Interviewer: The target is a putative CTAG/Pcc1 family protein from Mesangiospermae: MAAMASDKAAGQTQWEFSCDLEVDYESEEIASIVYTTLAVDKELQPDKVKRLMSVSNGKLSVHFEAVEARFLRASYSAFVDVLTLATKTVEEFGKGMEL

The starting nanobody, numbered sequentially like the target, is: DVQLVESGGGLVQAGGSLRLSCAASGFTDSTANMYWGRQAPGKGREWVSGISGHINAKAYASSVKGRFTISRDNAKNTLYLQMNNLKPEDTALYYCAREYSPYSGEVYDYWGQGTQVTVSS

Backbone model:
């Protein structure tokens, strides 16, 4: 449980707000393509929001933490918009191109 | 014209379960993102769980993850929240909301009146 020295004076309450998002694509390939597409985006405010993504069992999982509820909600909402676009793009090209 | 009506709240013992429903009417876009929020007495509103309109991405606040399950039935325009293993701290007015935004950046314009959930110890 002990934090490393890089976990400075803010303590555990700095990241009070968190949520978890999951999308079941029922395809490891599709989930991985979406993951790779979204993983290139850098967090614009890394001192206020963290985002951790992973793929497992055909699902994309994302964990968000934020120092304030408003940053959590803004980051979540923006991510869902980008996720929706990426998903639609992969689904459209996957149906027509990959057979 | 547009309406969101929550139901399914009530009084339940800690450890119990409730299923909330949110019936939507008057909307022409069945794929809008929706979510559940809650407000305990004397506290600000807390986002609880959301579901995307197109891709069915489901998200949960960490305080409810593993206990609550969001779902919806697009044919019935109804959003659900299955709440299991309820705790006294889950006591709140629960409301559903539907995002109004053709573009990113806006969160919601429509919400219902809410349904009260009270969890006794």
């Amino acid at each position: 449980m002990a934090a490393m020295a890089s976990d400075k004076a803010a303590g555990q309450t700095q990241w009070e707000f968190s949520c978890d998002l999951e999308v079941d694509y029922e395809s490891e390939e599709i989930a991985s393509i979406v993951y790779t597409t979204l993983a290139v985006d850098k967090e614009l405010q890394p001192d206020k929001v963290k985002r951790l993504m992973s793929v497992s069992n055909g699902k994309l999982s994302v964990h968000f933490e934020a120092v304030e509820a408003r940053f959590l909600r803004a980051s979540y909402s923006a991510f869902v918009d980008v996720l929706t676009l990426a998903t639609k793009t992969v689904e459209e090209f996957g149906k027509g191109m990959e057979l | 014209d547009v309406q969101l009506v929550e139901s399914g709240g009530g009084l339940v013992q800690a450890g119990g379960s409730l299923r909330l429903s949110c019936a939507a009417s008057g909307f022409t876009d069945s794929t809008a993102n929706m979510y559940w929020g809650r407000q305990a007495p004397g506290k600000g509103r807390e986002w609880v769980s959301g579901i995307s309109g197109h891709i069915n991405a489901k998200a949960y606040a960490s305080s409810v993850k593993g206990r609550f399950t969001i779902s919806r039935d697009n044919a019935k325009n109804t959003l659900y929240l299955q709440m299991n293993n309820l705790k006294p701290e889950d006591t709140a007015l629960y409301y559903c909301a539907r995002e109004y935004s053709p573009y990113s950046g806006e969160v919601y314009d429509y919400w219902g009146q809410g349904t009260q959930v009270t969890v006794s110890s």

Designer: The structures and outcomes here are a model's predictions, plausible but unconfirmed by measurement.

Interviewer: The first round is p.Ser104Gly, at a binder CDR3 serine with no lasting target contact. Is it correct to say that this variant outperforms the start?

Designer: No, predicted performance is on par, so the start stays. Glycine makes no lasting contact either, which probably explains the tie.

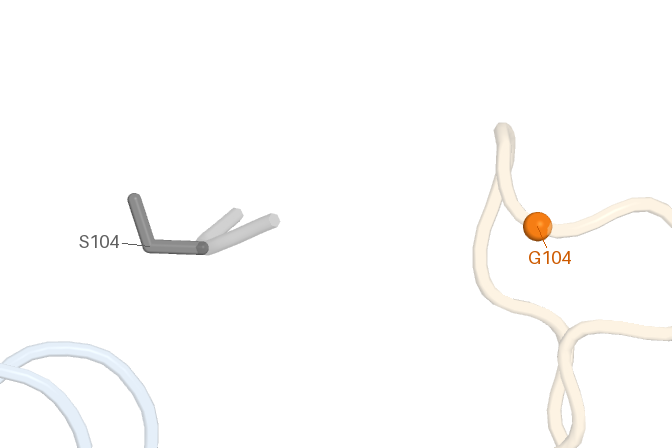
The p.Ser104Gly site, with the old binder overlaid on the new pose, shows the old side chain in gray and the new in orange, with no target residue (blue elsewhere) in range. Only one of the repeated predictions is pictured each time, with dashes for its possible hydrogen bonds; only those that persist from model to model count as bonds in the text.

Interviewer: In p.Ala59Ile, the CDR2 alanine rests against target Leu21 and Tyr76. Is the variant a stronger binder?

Designer: No, it is predicted to be weaker. It has no reliable placement on the target, perhaps because isoleucine overfills the space.

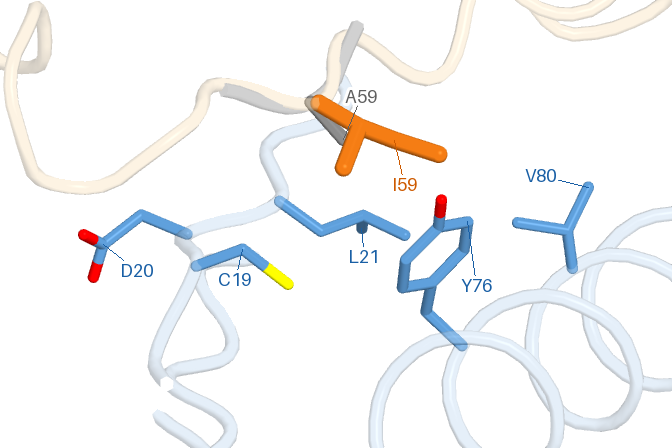
The p.Ala59Ile site is shown with target Leu21, Tyr76 and Val80.

Interviewer: Binder Lys58 forms a backbone hydrogen bond with target Glu22. True or false: p.Lys58Gln would favor binding.

Designer: False; modelled binding is essentially unaffected. Glutamine keeps the bond, which uses neither partner's side chain.

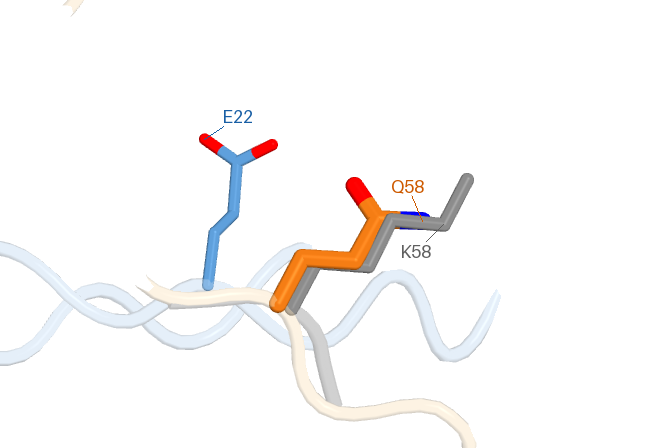
The p.Lys58Gln site is shown with target Glu22.

Interviewer: Binder Asn56 only grazes target Glu22. Does p.Asn56Asp outperform the best design so far?

Designer: No, the predictions are about level. Aspartate also just grazes Glu22, apparently too lightly for its charge to matter.

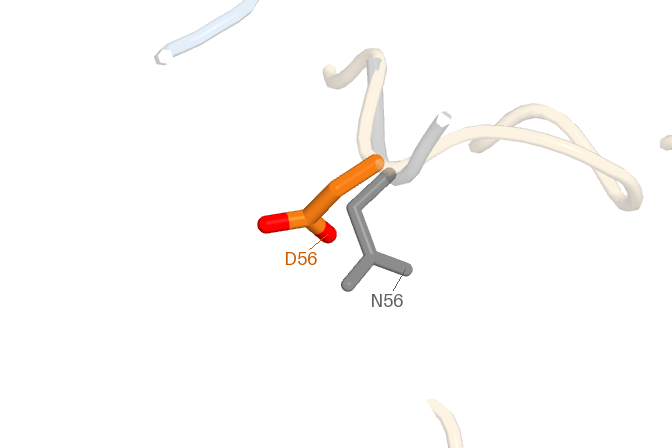
The p.Asn56Asp site is shown with no target residue near enough to draw.

Interviewer: Next is p.Asn33Ser + p.Tyr35Met + p.Ala57Val + p.Ser104Asp. Binder Asn33 brushes target Val80, Tyr35 lies against and hydrogen-bonds to target Arg73, Ala57 meets target Leu21, and Ser104 has no steady partner. Is this a stronger binder?

Designer: No, it is computed to be weaker. Binder positions 33, 35 and 104 hold no steady contact, while Val57 reaches target Leu21, Val23, Val80 and Leu83. The binder shifts, its Ser52 bonding to target Tyr76 and its His54 leaving target Thr84. Losing the tyrosine's hold on Arg73 may be the cost, but no edit is isolated.

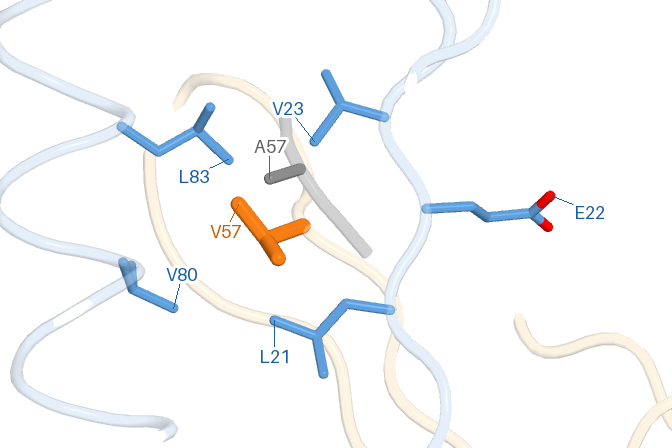
The p.Ala57Val site is shown with target Leu21, Val23, Val80 and Leu83.

Interviewer: Binder Gly50 lies just within reach of target Tyr76. True or false: p.Gly50Val would favor binding.

Designer: False; it is expected to disfavor binding. No dependable arrangement emerges, and I suspect there is little room for a side chain beside that ring.

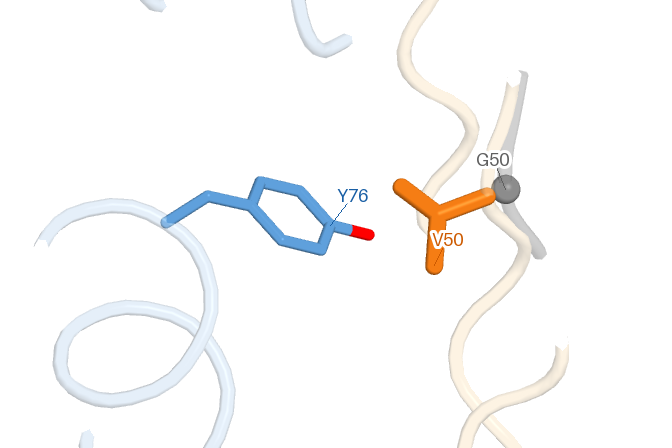
The p.Gly50Val site is shown with target Tyr76.

Interviewer: With p.Ala59Val we return to the alanine against target Leu21 and Tyr76. Is it correct to say that it outperforms the best design so far?

Designer: No, it is predicted to underperform by a wide margin, and its placement is uncertain. Valine and isoleucine both branch close to the backbone, which this apparently tight spot may not accommodate.

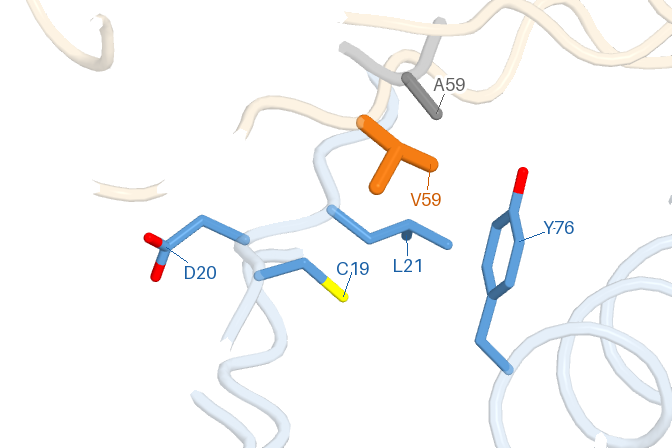
The p.Ala59Val site is shown with target Cys19, Asp20, Leu21 and Tyr76.

Interviewer: Binder Ile55 sits against Leu83, Thr84 and Thr87 on a target helix. Is p.Ile55His a stronger binder?

Designer: No, far weaker in the prediction, with no trustworthy pose. A polar ring may be a poor substitute for isoleucine's nonpolar fit.

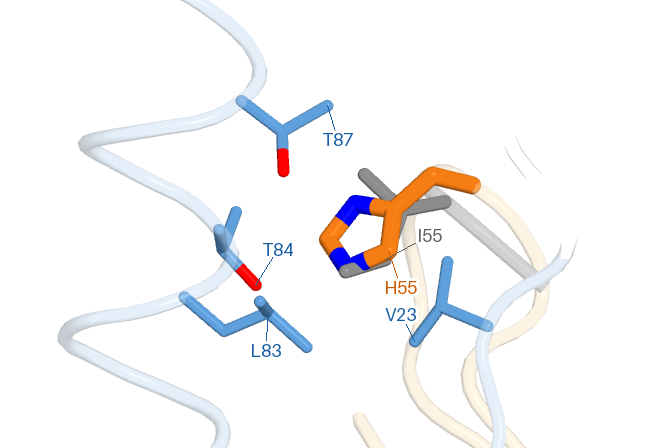
The p.Ile55His site is shown with target Leu83, Thr84 and Thr87.

Interviewer: True or false: p.Ile55Phe, replacing the same helix-facing isoleucine, would favor binding.

Designer: False; it is predicted to disfavor binding heavily. Again the placement is unresolved. Being nonpolar seems insufficient, so shape probably matters too.

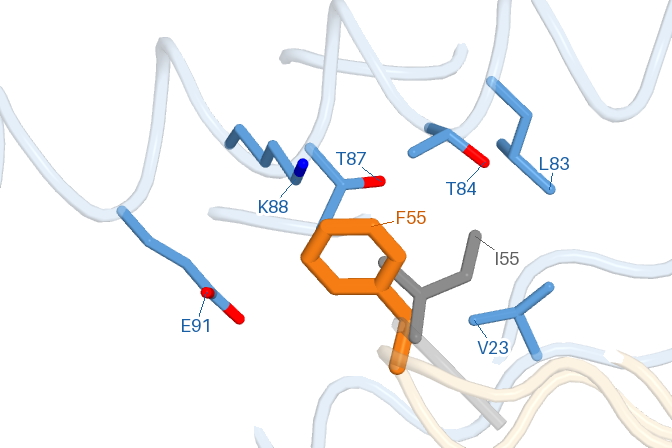
The p.Ile55Phe site is shown with target Leu83, Thr84, Thr87 and Glu91.

Interviewer: Now take p.Gly50Ile + p.His54Tyr + p.Ala57Asn + p.Ser104Arg. Binder Gly50 skims target Tyr76, His54 leans on target Thr84 and Lys88, Ala57 meets target Leu21, and Ser104 is unengaged. Does this outperform the best design so far?

Designer: No, its computed performance is far lower, and its contacts cannot be trusted. Crowding at binder position 50 would fit the valine result there, though the other edits could contribute.

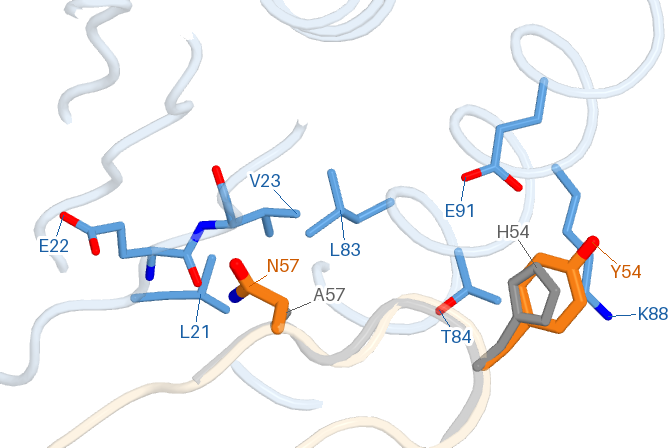
The p.Ala57Asn + p.His54Tyr edits are overlaid on the earlier design's pose, with target Leu21, Thr84 and Lys88.

Interviewer: Binder Ser52 has only a glancing contact with target Val80. Is p.Ser52Phe a stronger binder?

Designer: No, it is modelled as weaker. The ring settles against target Tyr76 and Val80, and binder Trp47 and Ser62 gain hydrogen bonds to target Tyr76 and Asp20, respectively. But binder His54 and Ile55 lose target Thr84, and binder Ala59 loses Tyr76. The bulk seems to pry neighboring contacts apart.

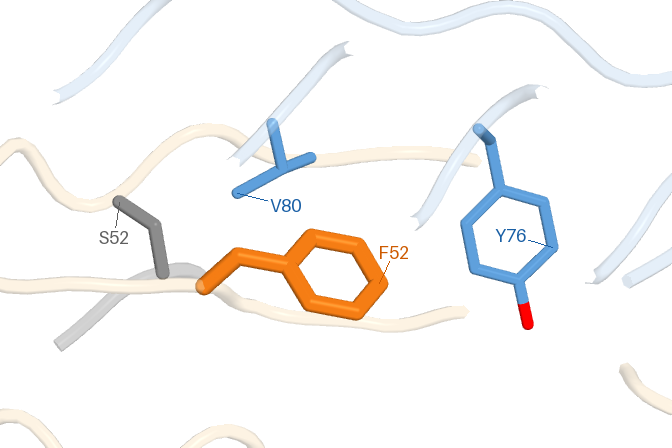
The p.Ser52Phe site is shown with target Tyr76 and Val80.

Interviewer: Binder Asn33 and Gly50 brush target Val80 and Tyr76, while binder His54 and Ile55 lie along the helix around target Thr84. True or false: p.Asn33Tyr + p.Gly50Lys + p.His54Asp + p.Ile55Arg would favor binding.

Designer: False; predicted binding is far poorer, so the start remains the best design so far. There is no credible pose to interpret. Replacing Gly50 is again a suspect, but the blame cannot be assigned to one edit.

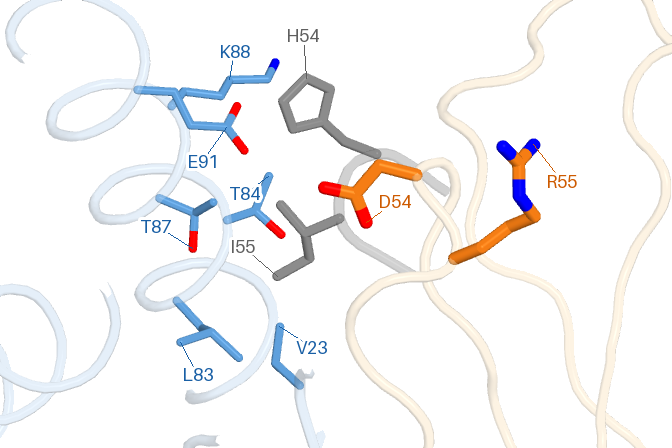
The p.Ile55Arg + p.His54Asp edits are overlaid on the earlier design's pose, with target Thr84, Thr87, Lys88 and Glu91.

Interviewer: In CDR3, Val107 rests against target Arg73. Is it correct to say that p.Val107Arg outperforms the best design so far?

Designer: Correct; it is predicted to do so, and the edit carries forward. Arginine lies against target Ser77 and forms a salt bridge with target Asp81. That charge pairing likely outweighs the valine contact it replaces.

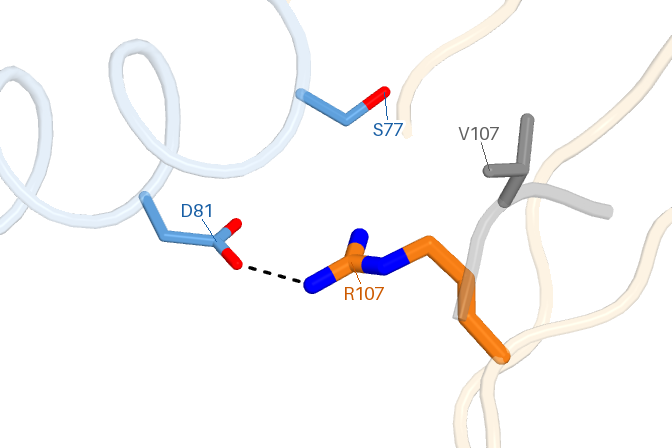
The p.Val107Arg site, with the old binder overlaid on the new pose, is shown with target Ser77 and Asp81.

Interviewer: Next is p.Ile55Tyr + p.Lys58Arg + p.Ser101Tyr + p.Pro102Gly. Binder Ile55 touches target Leu83, Thr84 and Thr87, Lys58 pairs with target Glu22's backbone, and CDR3's Ser101 and Pro102 have no steady partners. Is this a stronger binder?

Designer: Yes, stronger by prediction, and all four edits are kept. Binder Tyr55 lies along target Thr84, Thr87, Lys88 and Glu91, hydrogen-bonding to the last. Binder Tyr101 bonds to target Asp81, while the binder's Arg58 keeps the backbone bond and its Gly102 stays unengaged. The hydroxyl may give Tyr55 an anchor that phenylalanine lacks, but no single edit can take the credit.

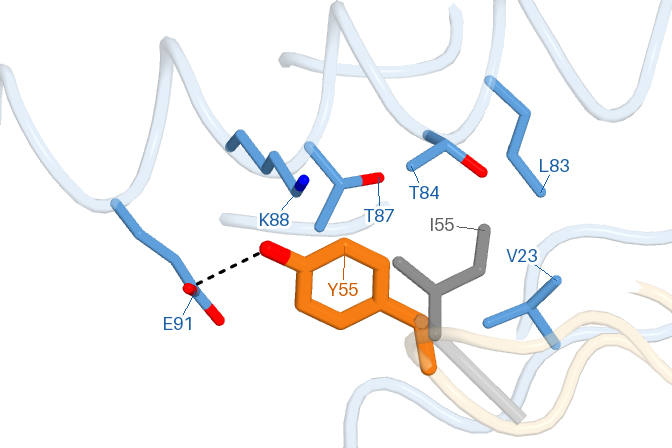
The p.Ile55Tyr site is shown with target Thr84, Thr87, Lys88 and Glu91.

Interviewer: Binder Ser52 still just brushes target Val80. True or false: p.Ser52Thr would favor binding.

Designer: False; it is expected to disfavor binding, so serine stays. Threonine presses on Val80 and binder Ala57 gains target Val23, but binder Tyr55 loses target Thr84, and binder Glu99 loses its salt bridge to target Arg73. As with phenylalanine, extra bulk here seems to cost contacts elsewhere.

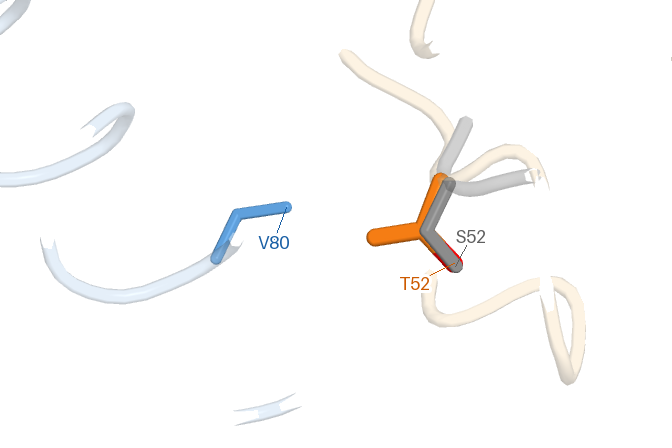
The p.Ser52Thr site is shown with target Val80.

Interviewer: Binder Tyr55 runs along the target helix and hydrogen-bonds to its Glu91. Does p.Tyr55Arg outperform the best design so far?

Designer: It does in the prediction, and it is kept. Arginine meets target Tyr25 and forms a salt bridge with Glu91. Binder His54 adds contact with target Thr87 and a hydrogen bond to Glu91, and binder Ala57 gains target Val23. A long, positive side chain probably suits that glutamate. Its earlier appearance in a poor variant comes with different companion edits, which may explain the contrast.

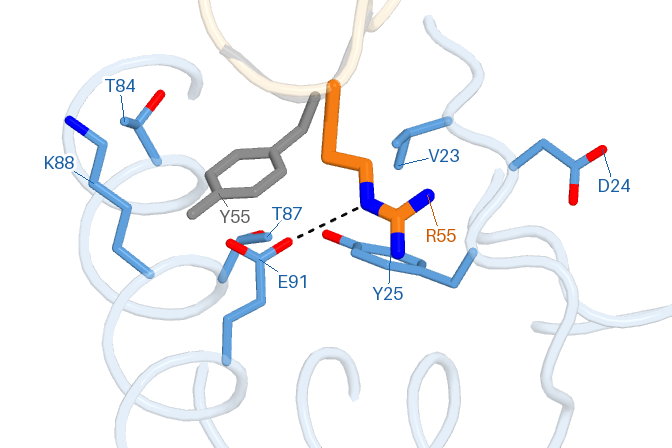
The p.Tyr55Arg site is shown with target Val23, Tyr25, Thr87 and Glu91.

Interviewer: Which design is best overall?

Designer: The one carrying p.Ile55Arg + p.Lys58Arg + p.Ser101Tyr + p.Pro102Gly + p.Val107Arg. It is predicted to bind far better than the start, with a confidently modelled interface.

Its sequence is: DVQLVESGGGLVQAGGSLRLSCAASGFTDSTANMYWGRQAPGKGREWVSGISGHRNARAYASSVKGRFTISRDNAKNTLYLQMNNLKPEDTALYYCAREYYGYSGERYDYWGQGTQVTVSS

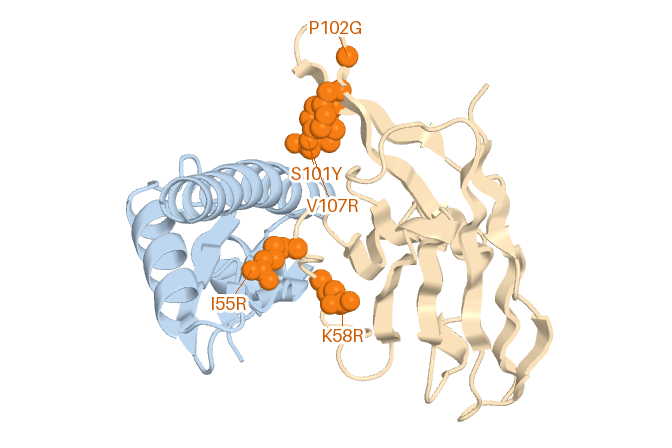
The whole final complex shows the target in pale blue and the binder in pale orange, with side chains that differ from the start as orange spheres.

Interviewer: What does this target want from a binder?

Designer: The predictions favor positive charges and hydrogen-bond donors facing its acidic helix residues: binder Arg55 and His54 at target Glu91, and binder Arg107 and Tyr101 at target Asp81. Target Arg73 takes aromatic and acidic partners, namely binder Tyr35, Trp47, Glu99 and Asp109.

Along the target's strand, binder positions 58, 60 and 62 pair through their backbones with target Glu22, Asp20 and Ser18, and binder Lys65 adds a salt bridge to Asp20.

The predictions also favor keeping binder Gly50, Ser52 and Ala59 small where they face target Tyr76, Val80 and Leu21. They argue against added bulk there, even when it creates contacts, and against histidine or phenylalanine at binder position 55.